User: The target is a DNA-binding MarR family transcriptional regulator from Acidobacteriaceae.

Target sequence: MATAKKQRAAVVATEKLVELAEFRYRLRRFLSFSETASEAVGISAQQYQLLQVVAAVPAGQESSITYIAERMMVRHNSAVELVDRAEKAALVRRVADESDHRRSLVEITGRGAELLSQLVAQHLIEVEAEGPELVRTLQRLISARAATTRKGGER

Starting nanobody, numbered sequentially rather than by an antibody scheme: EVQLVESGGGLVQPGGSLRLSCAASGFSRIVYLQAWYRQAPGKGRELVAGILLSGQLVYADSVKGRFTISRDNAKNTLYLQMNSLRPEDTAVYYCAAYWPGYGDDSDGNPYWGQGTLVTVSS

Predicted structure:
């Protein structure tokens, strides 16, 4: 009798754990697809991410090494090394920053744009196929906090 | 259905100019790369110029400074202004669009036009 409230709290905690696990699994599936698709066209997943960052730089911002490091959530020297490898692979190139001659900006090449566009198309097809379930799991997580009292352990 | 139709090819003398057009129909409005490719006799297709969805432009090194890609979104038309033409620019020019449609072959291959011939010769 004194355990009914603890049992209800344990059920809610288990449902939250299950939904978090499902969300993480769905997210991992998408990232695994991204890695496989990138490797199939001859680049790494990190090189694909770099191409996205460079091609998606917002108006009024510049694709500097610092910007790339921030968007990719890596240290500055890791971004330098990634850009070096991508330049050697002819995916990007450094160009002079006319507003600050002490640094370079990073531009996508025609080869990089071709590979990026192929991969974006593949990823959007995957999103259409697998995205609805990822959205559903995320929606259940967002509403679980607000819904714990509404459902009252009923099933 | 998706269609890309090129026009504006022809015979031109070295140093001359041509403007290619590519009229697109049947797309939704989301195209991630619109590009011109060319194929010279006995060679593979090569990317000449492209516009990414972001508006960023890419050019093959061999055409930088001579060719200008542009797009008219209202007319759904892609252009290639070709100046200072050289005999090595002789090729069939193809319009391409990377569009993730439900009717393409999932490998992310672009849709292709039929091509327009450009001949640069005295």

Every structure and every verdict on binding here is a prediction drawn from a modelled interface, not a measurement.

What does the binder swap L52->H do?

Advisor: L52, in CDR2, rests against the target's A113. The mutant ranks lower, so the starting sequence remains the working design. Histidine gives no reliable pose, but a polar ring is probably a poor partner for alanine's methyl group.

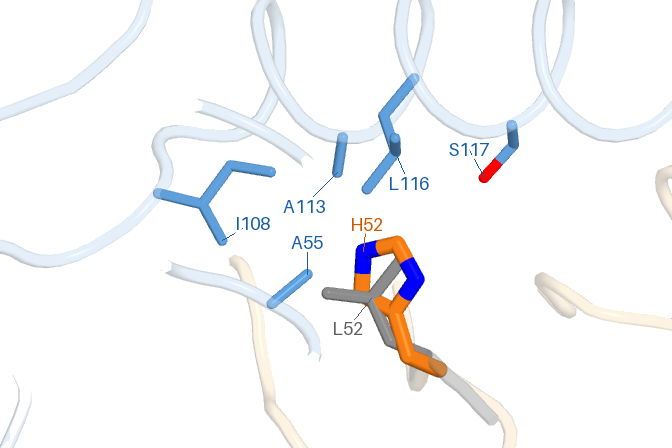
L52->H overlaid on the earlier pose near the target's I108, A113 and S117, with the old side chain gray, the new one orange and target residues blue. Throughout, dashed lines are the polar contacts of just the one model drawn; only those that persist from model to model count as bonds in the text.

User: What about V31->D in CDR1?

Advisor: V31 makes no consistent contact with the target. The swap is predicted to destabilize the complex, and valine stays. The mutant's placement is uncertain, and contacts don't explain the loss.

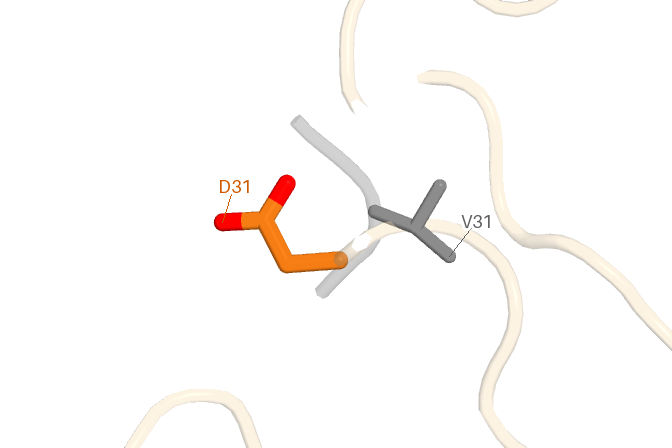
V31->D overlaid on the earlier pose, with no target residue close enough to draw.

User: And next door, Y32->Q?

Advisor: Y32 lies against V120 and L124 on a target helix. With glutamine the modelled interface deteriorates, so the swap is dropped. No dependable pose emerges; a polar amide likely suits this hydrophobic patch less well than a ring does.

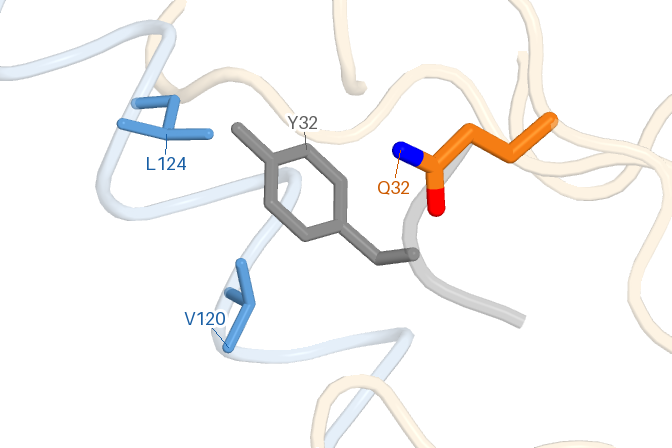
Y32->Q overlaid on the earlier pose beside the target's V120 and L124.

User: How does Y98->F fare?

Advisor: Y98, in CDR3, leans on the target's S117 and Q118. Phenylalanine ranks lower, and tyrosine is kept. The mutant cannot be placed with confidence, but only the hydroxyl is removed, which suggests that this group is useful against such a polar surface.

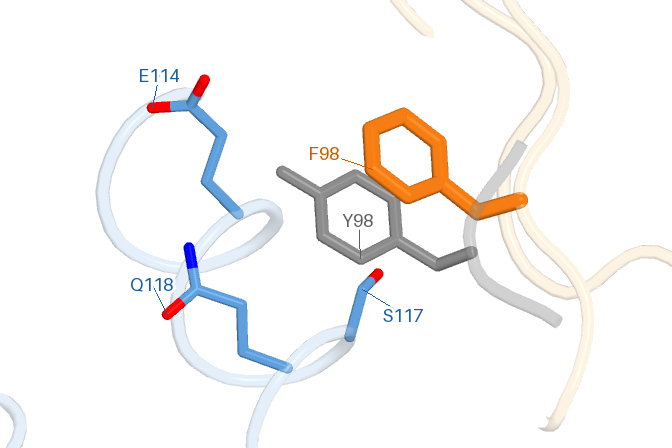
Y98->F beside the target's E114, S117 and Q118.

User: What happens with D104->E?

Advisor: D104, also in CDR3, has no steady partner on the target. This mutant ranks below the working design and is set aside. Its pose is unresolved and its charge unchanged, so the cost of the longer side chain goes unexplained.

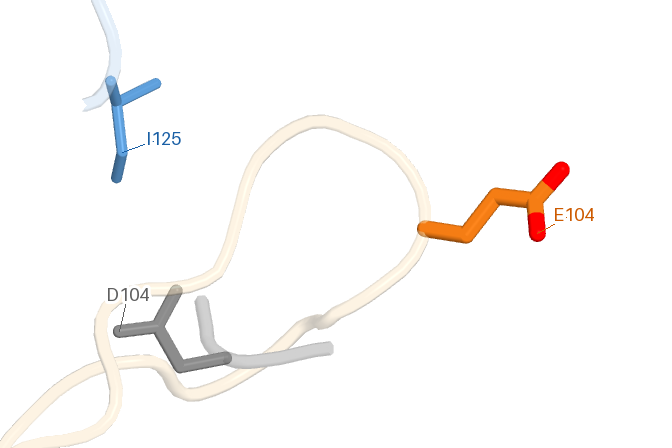
D104->E overlaid on the earlier pose near the target's I125.

User: And Q56->R in CDR2?

Advisor: The binder's Q56 hydrogen-bonds to the backbone of the target's V54 and A55, and also sits against A55. Arginine is predicted to destabilize the complex, so glutamine stays. There is no trustworthy pose, though a longer, charged side chain may be unable to reproduce the amide's bonding geometry.

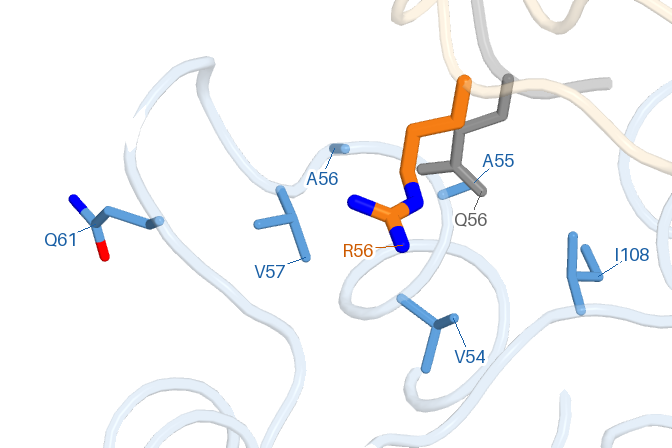
Q56->R near the target's V54, A55, A56 and V57.

User: What does Y32->L do?

Advisor: It replaces the tyrosine that covers the target's V120 and L124. The modelled interface improves greatly, and this mutant becomes the working design. L32 keeps V120 and meets S117 and A121 instead of L124. Elsewhere, binder K64 gains a salt bridge to target E107, while binder D107 loses its backbone hydrogen bond to target Q122. A compact hydrophobic side chain probably nests against this helix better than a bulky ring or a polar amide.

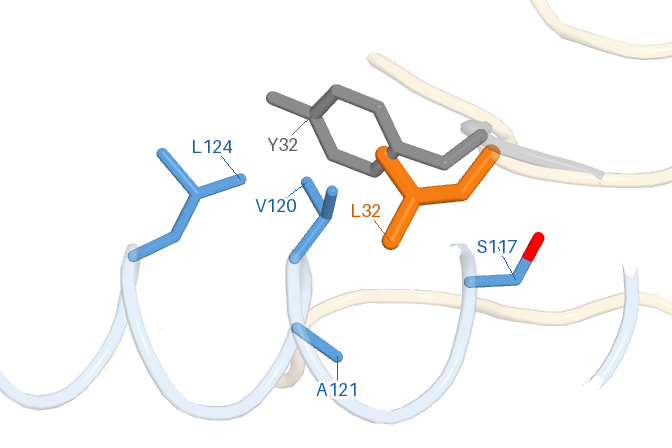
Y32->L beside the target's S117, V120, A121 and L124.

User: On that background, what about L52->W?

Advisor: L52 now touches both I108 and A113 of the target. Tryptophan ranks far lower and is not kept. No clear pose is predicted, plausibly because the indole is too large for the space leucine fills.

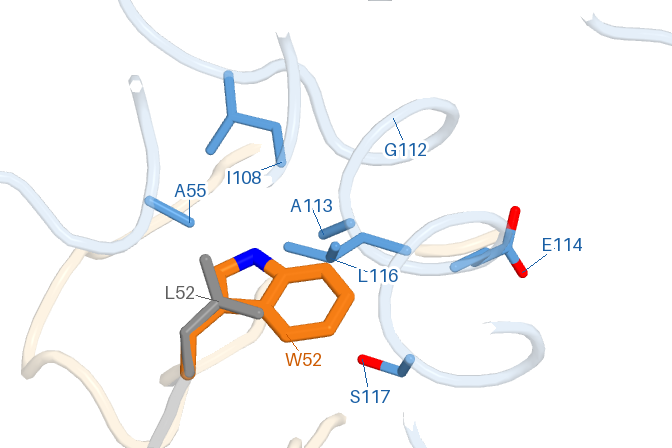
L52->W overlaid on the earlier pose among the target's A55, I108, A113 and L116.

User: How about the binder's D107->S?

Advisor: This CDR3 aspartate only grazes the target's I125. Serine is predicted to stabilize the complex and joins L32 in the working design. S107 makes backbone hydrogen bonds to the target's Q118 and Q122, and binder N109 gains a hydrogen bond to Q118, although the K64 salt bridge disappears. A small, neutral side chain may let the loop's main chain settle against the helix.

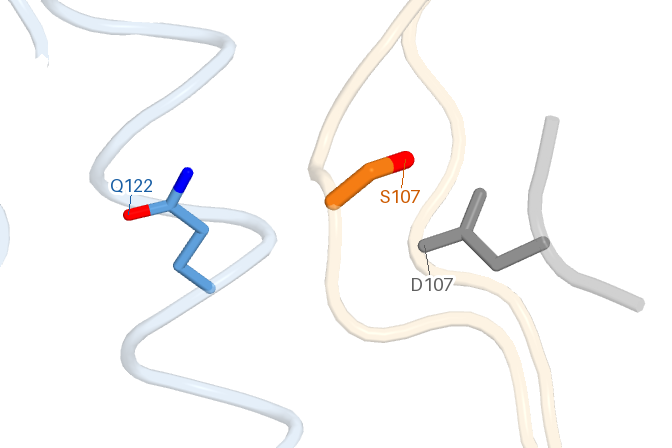
D107->S near the target's Q122, with the old binder overlaid on the new pose.

User: What is predicted for L32->R?

Advisor: L32 is seated on the target's S117, V120 and A121. The modelled interface deteriorates sharply, so leucine remains. The mutant has no convincing placement, but the result agrees with glutamine's: this largely nonpolar patch seems to disfavor polar or charged groups.

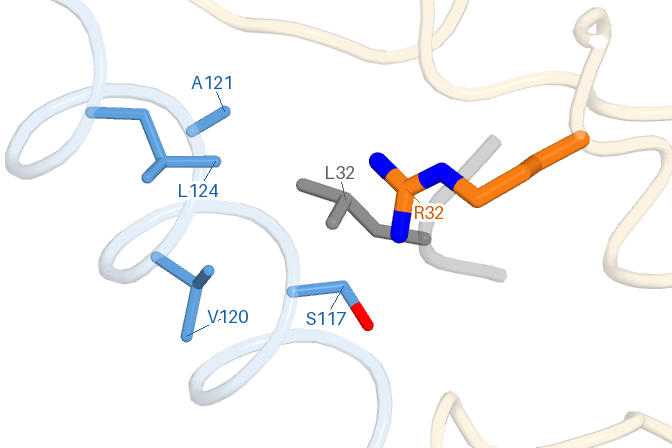
L32->R overlaid on the earlier pose by the target's S117, V120, A121 and L124.

User: And D104->T?

Advisor: D104 still lacks a lasting target contact. The ranking is essentially unchanged, and the working design keeps aspartate. T104 brushes the target's I125, while binder N109 loses its hydrogen bond to target Q118. The negative charge appears dispensable here, although glutamate's result shows that not every replacement is tolerated.

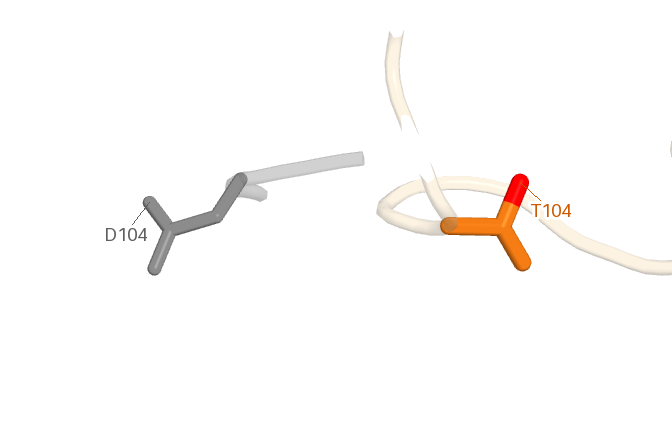
D104->T with the old binder overlaid on the new pose and no target residue near enough to draw.

User: What does L52->P do?

Advisor: It removes the leucine lying against the target's I108 and A113. Proline is predicted to destabilize the complex severely and is discarded. Without a reliable pose the reason is an inference: proline has less reach, lacks a backbone NH and could distort CDR2.

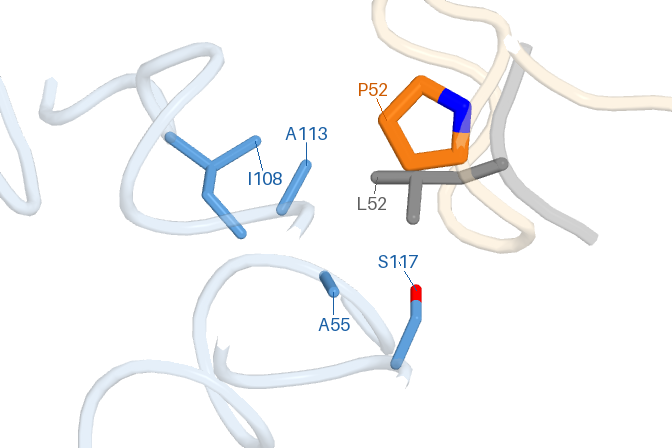
L52->P overlaid on the earlier pose near the target's A55, I108, A113 and S117.

User: How does Y98->Q compare?

Advisor: Y98 contacts the target's S117 and Q118. This mutant ranks far lower, leaving tyrosine in place. Q98 retains only S117. Binder S107 picks up contact with target I125 but loses its backbone bond to Q122; binder L33 loses target A113, and N109 loses its bond to Q118. Taken with phenylalanine's result, this suggests that both ring and hydroxyl matter, with the ring perhaps bracing neighboring contacts.

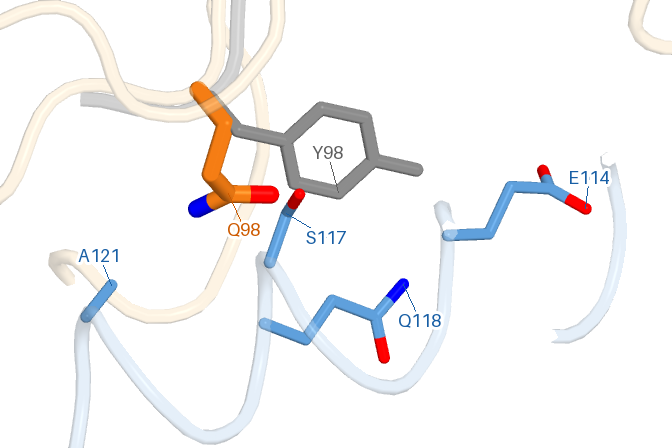
Y98->Q beside the target's E114, S117, Q118 and A121.

User: What about L52->W with S107 present?

Advisor: L52 still meets the target's I108 and A113. Once more the modelled interface deteriorates badly, and leucine is retained. The pose is again uncertain, and the CDR3 change presumably does nothing to relieve crowding at CDR2.

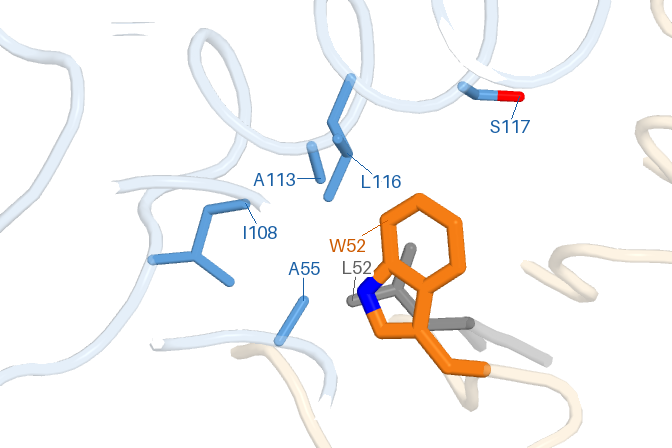
L52->W among the target's A55, I108, A113, L116 and S117.

User: And S106->K in CDR3?

Advisor: S106 makes only glancing contact with the target's Q122 and I125. Lysine ranks higher and is carried into the working design. K106 lies against I125, and binder P100 now reaches that residue too. No new salt bridge appears, so the likely benefit comes from lysine's long hydrocarbon stem covering the isoleucine.

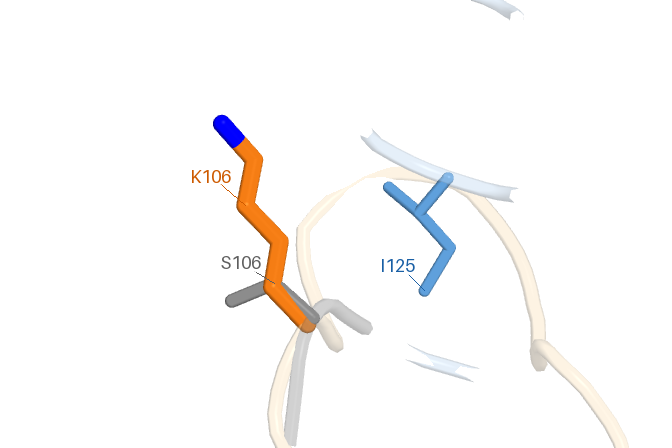
S106->K beside the target's I125.

User: What happens with D105->Y?

Advisor: The binder's D105 just skims the target's I125. The swap is predicted to destabilize the complex strongly, so aspartate stays. Y105 settles on I125, but binder P100 and K106 both lose that contact, and N109 loses its bond to target Q118. The large ring seems to displace its neighbors, costing more than it adds.

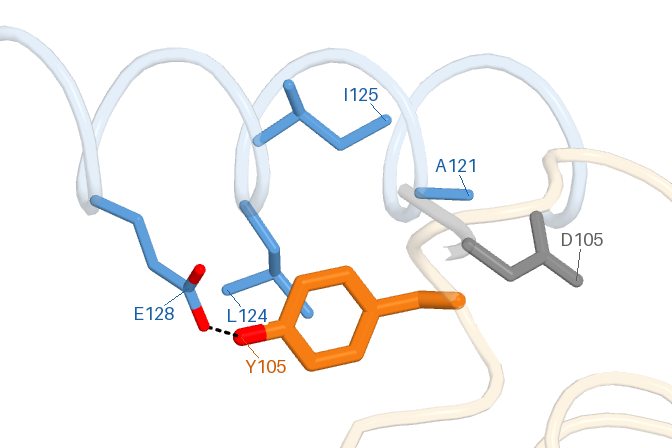
D105->Y near the target's A121, L124, I125 and E128, with the old binder overlaid on the new pose.

User: And S107->Y?

Advisor: S107 forms backbone hydrogen bonds with the target's Q118 and Q122. With tyrosine the design ranks lower, and serine is kept. Y107 holds only the Q122 bond; binder N109 also lets go of Q118, and P100 and K106 come off target I125. Bulk here probably shifts the loop, consistent with serine also outranking aspartate.

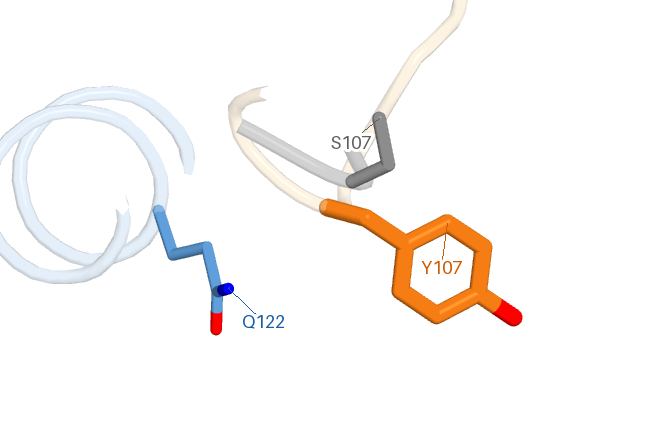
S107->Y beside the target's Q122.

User: Which design ranks highest overall?

Advisor: The one carrying Y32->L, S106->K and D107->S. It ranks far higher than the start, and its interface is predicted with confidence.

Its sequence: EVQLVESGGGLVQPGGSLRLSCAASGFSRIVLLQAWYRQAPGKGRELVAGILLSGQLVYADSVKGRFTISRDNAKNTLYLQMNSLRPEDTAVYYCAAYWPGYGDDKSGNPYWGQGTLVTVSS

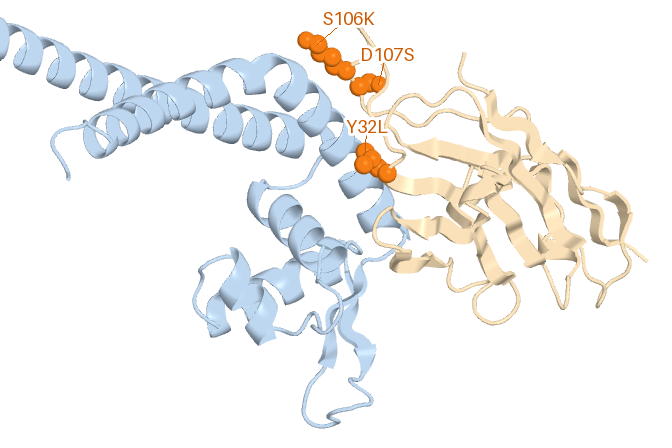
The whole final complex, with the target pale blue, the binder pale orange and the side chains that differ from the start as orange spheres.

User: What does this target want from a binder?

Advisor: The predictions favor moderately sized nonpolar contacts along the target helix running through A113 to I125. Leucine is preferred at binder position 32, against S117, V120 and A121, and at position 52, against I108 and A113. Tyrosine suits position 98, facing the polar E114, S117 and Q118. Further along CDR3, P100 and the long side chain of K106 cover the target's I125, while a small serine at 107 goes with backbone bonds to Q118 and Q122. In CDR2, glutamine at 56 is favored for bonding to the backbone of the target's V54 and A55.

The final model also has binder R29 in a salt bridge with target E128, Y37 hydrogen-bonded to E114, S54 bonded to the A55 backbone, and V58 against I108 through G110 and A113, though no swap tests these.

The predictions argue against polar or charged side chains at 32; histidine, tryptophan or proline at 52; arginine at 56; loss of the ring or hydroxyl at 98; and bulky tyrosines at 105 or 107. Aspartate at 31 and glutamate at 104 are disfavored too, so a position without steady target contacts should not be assumed free to change.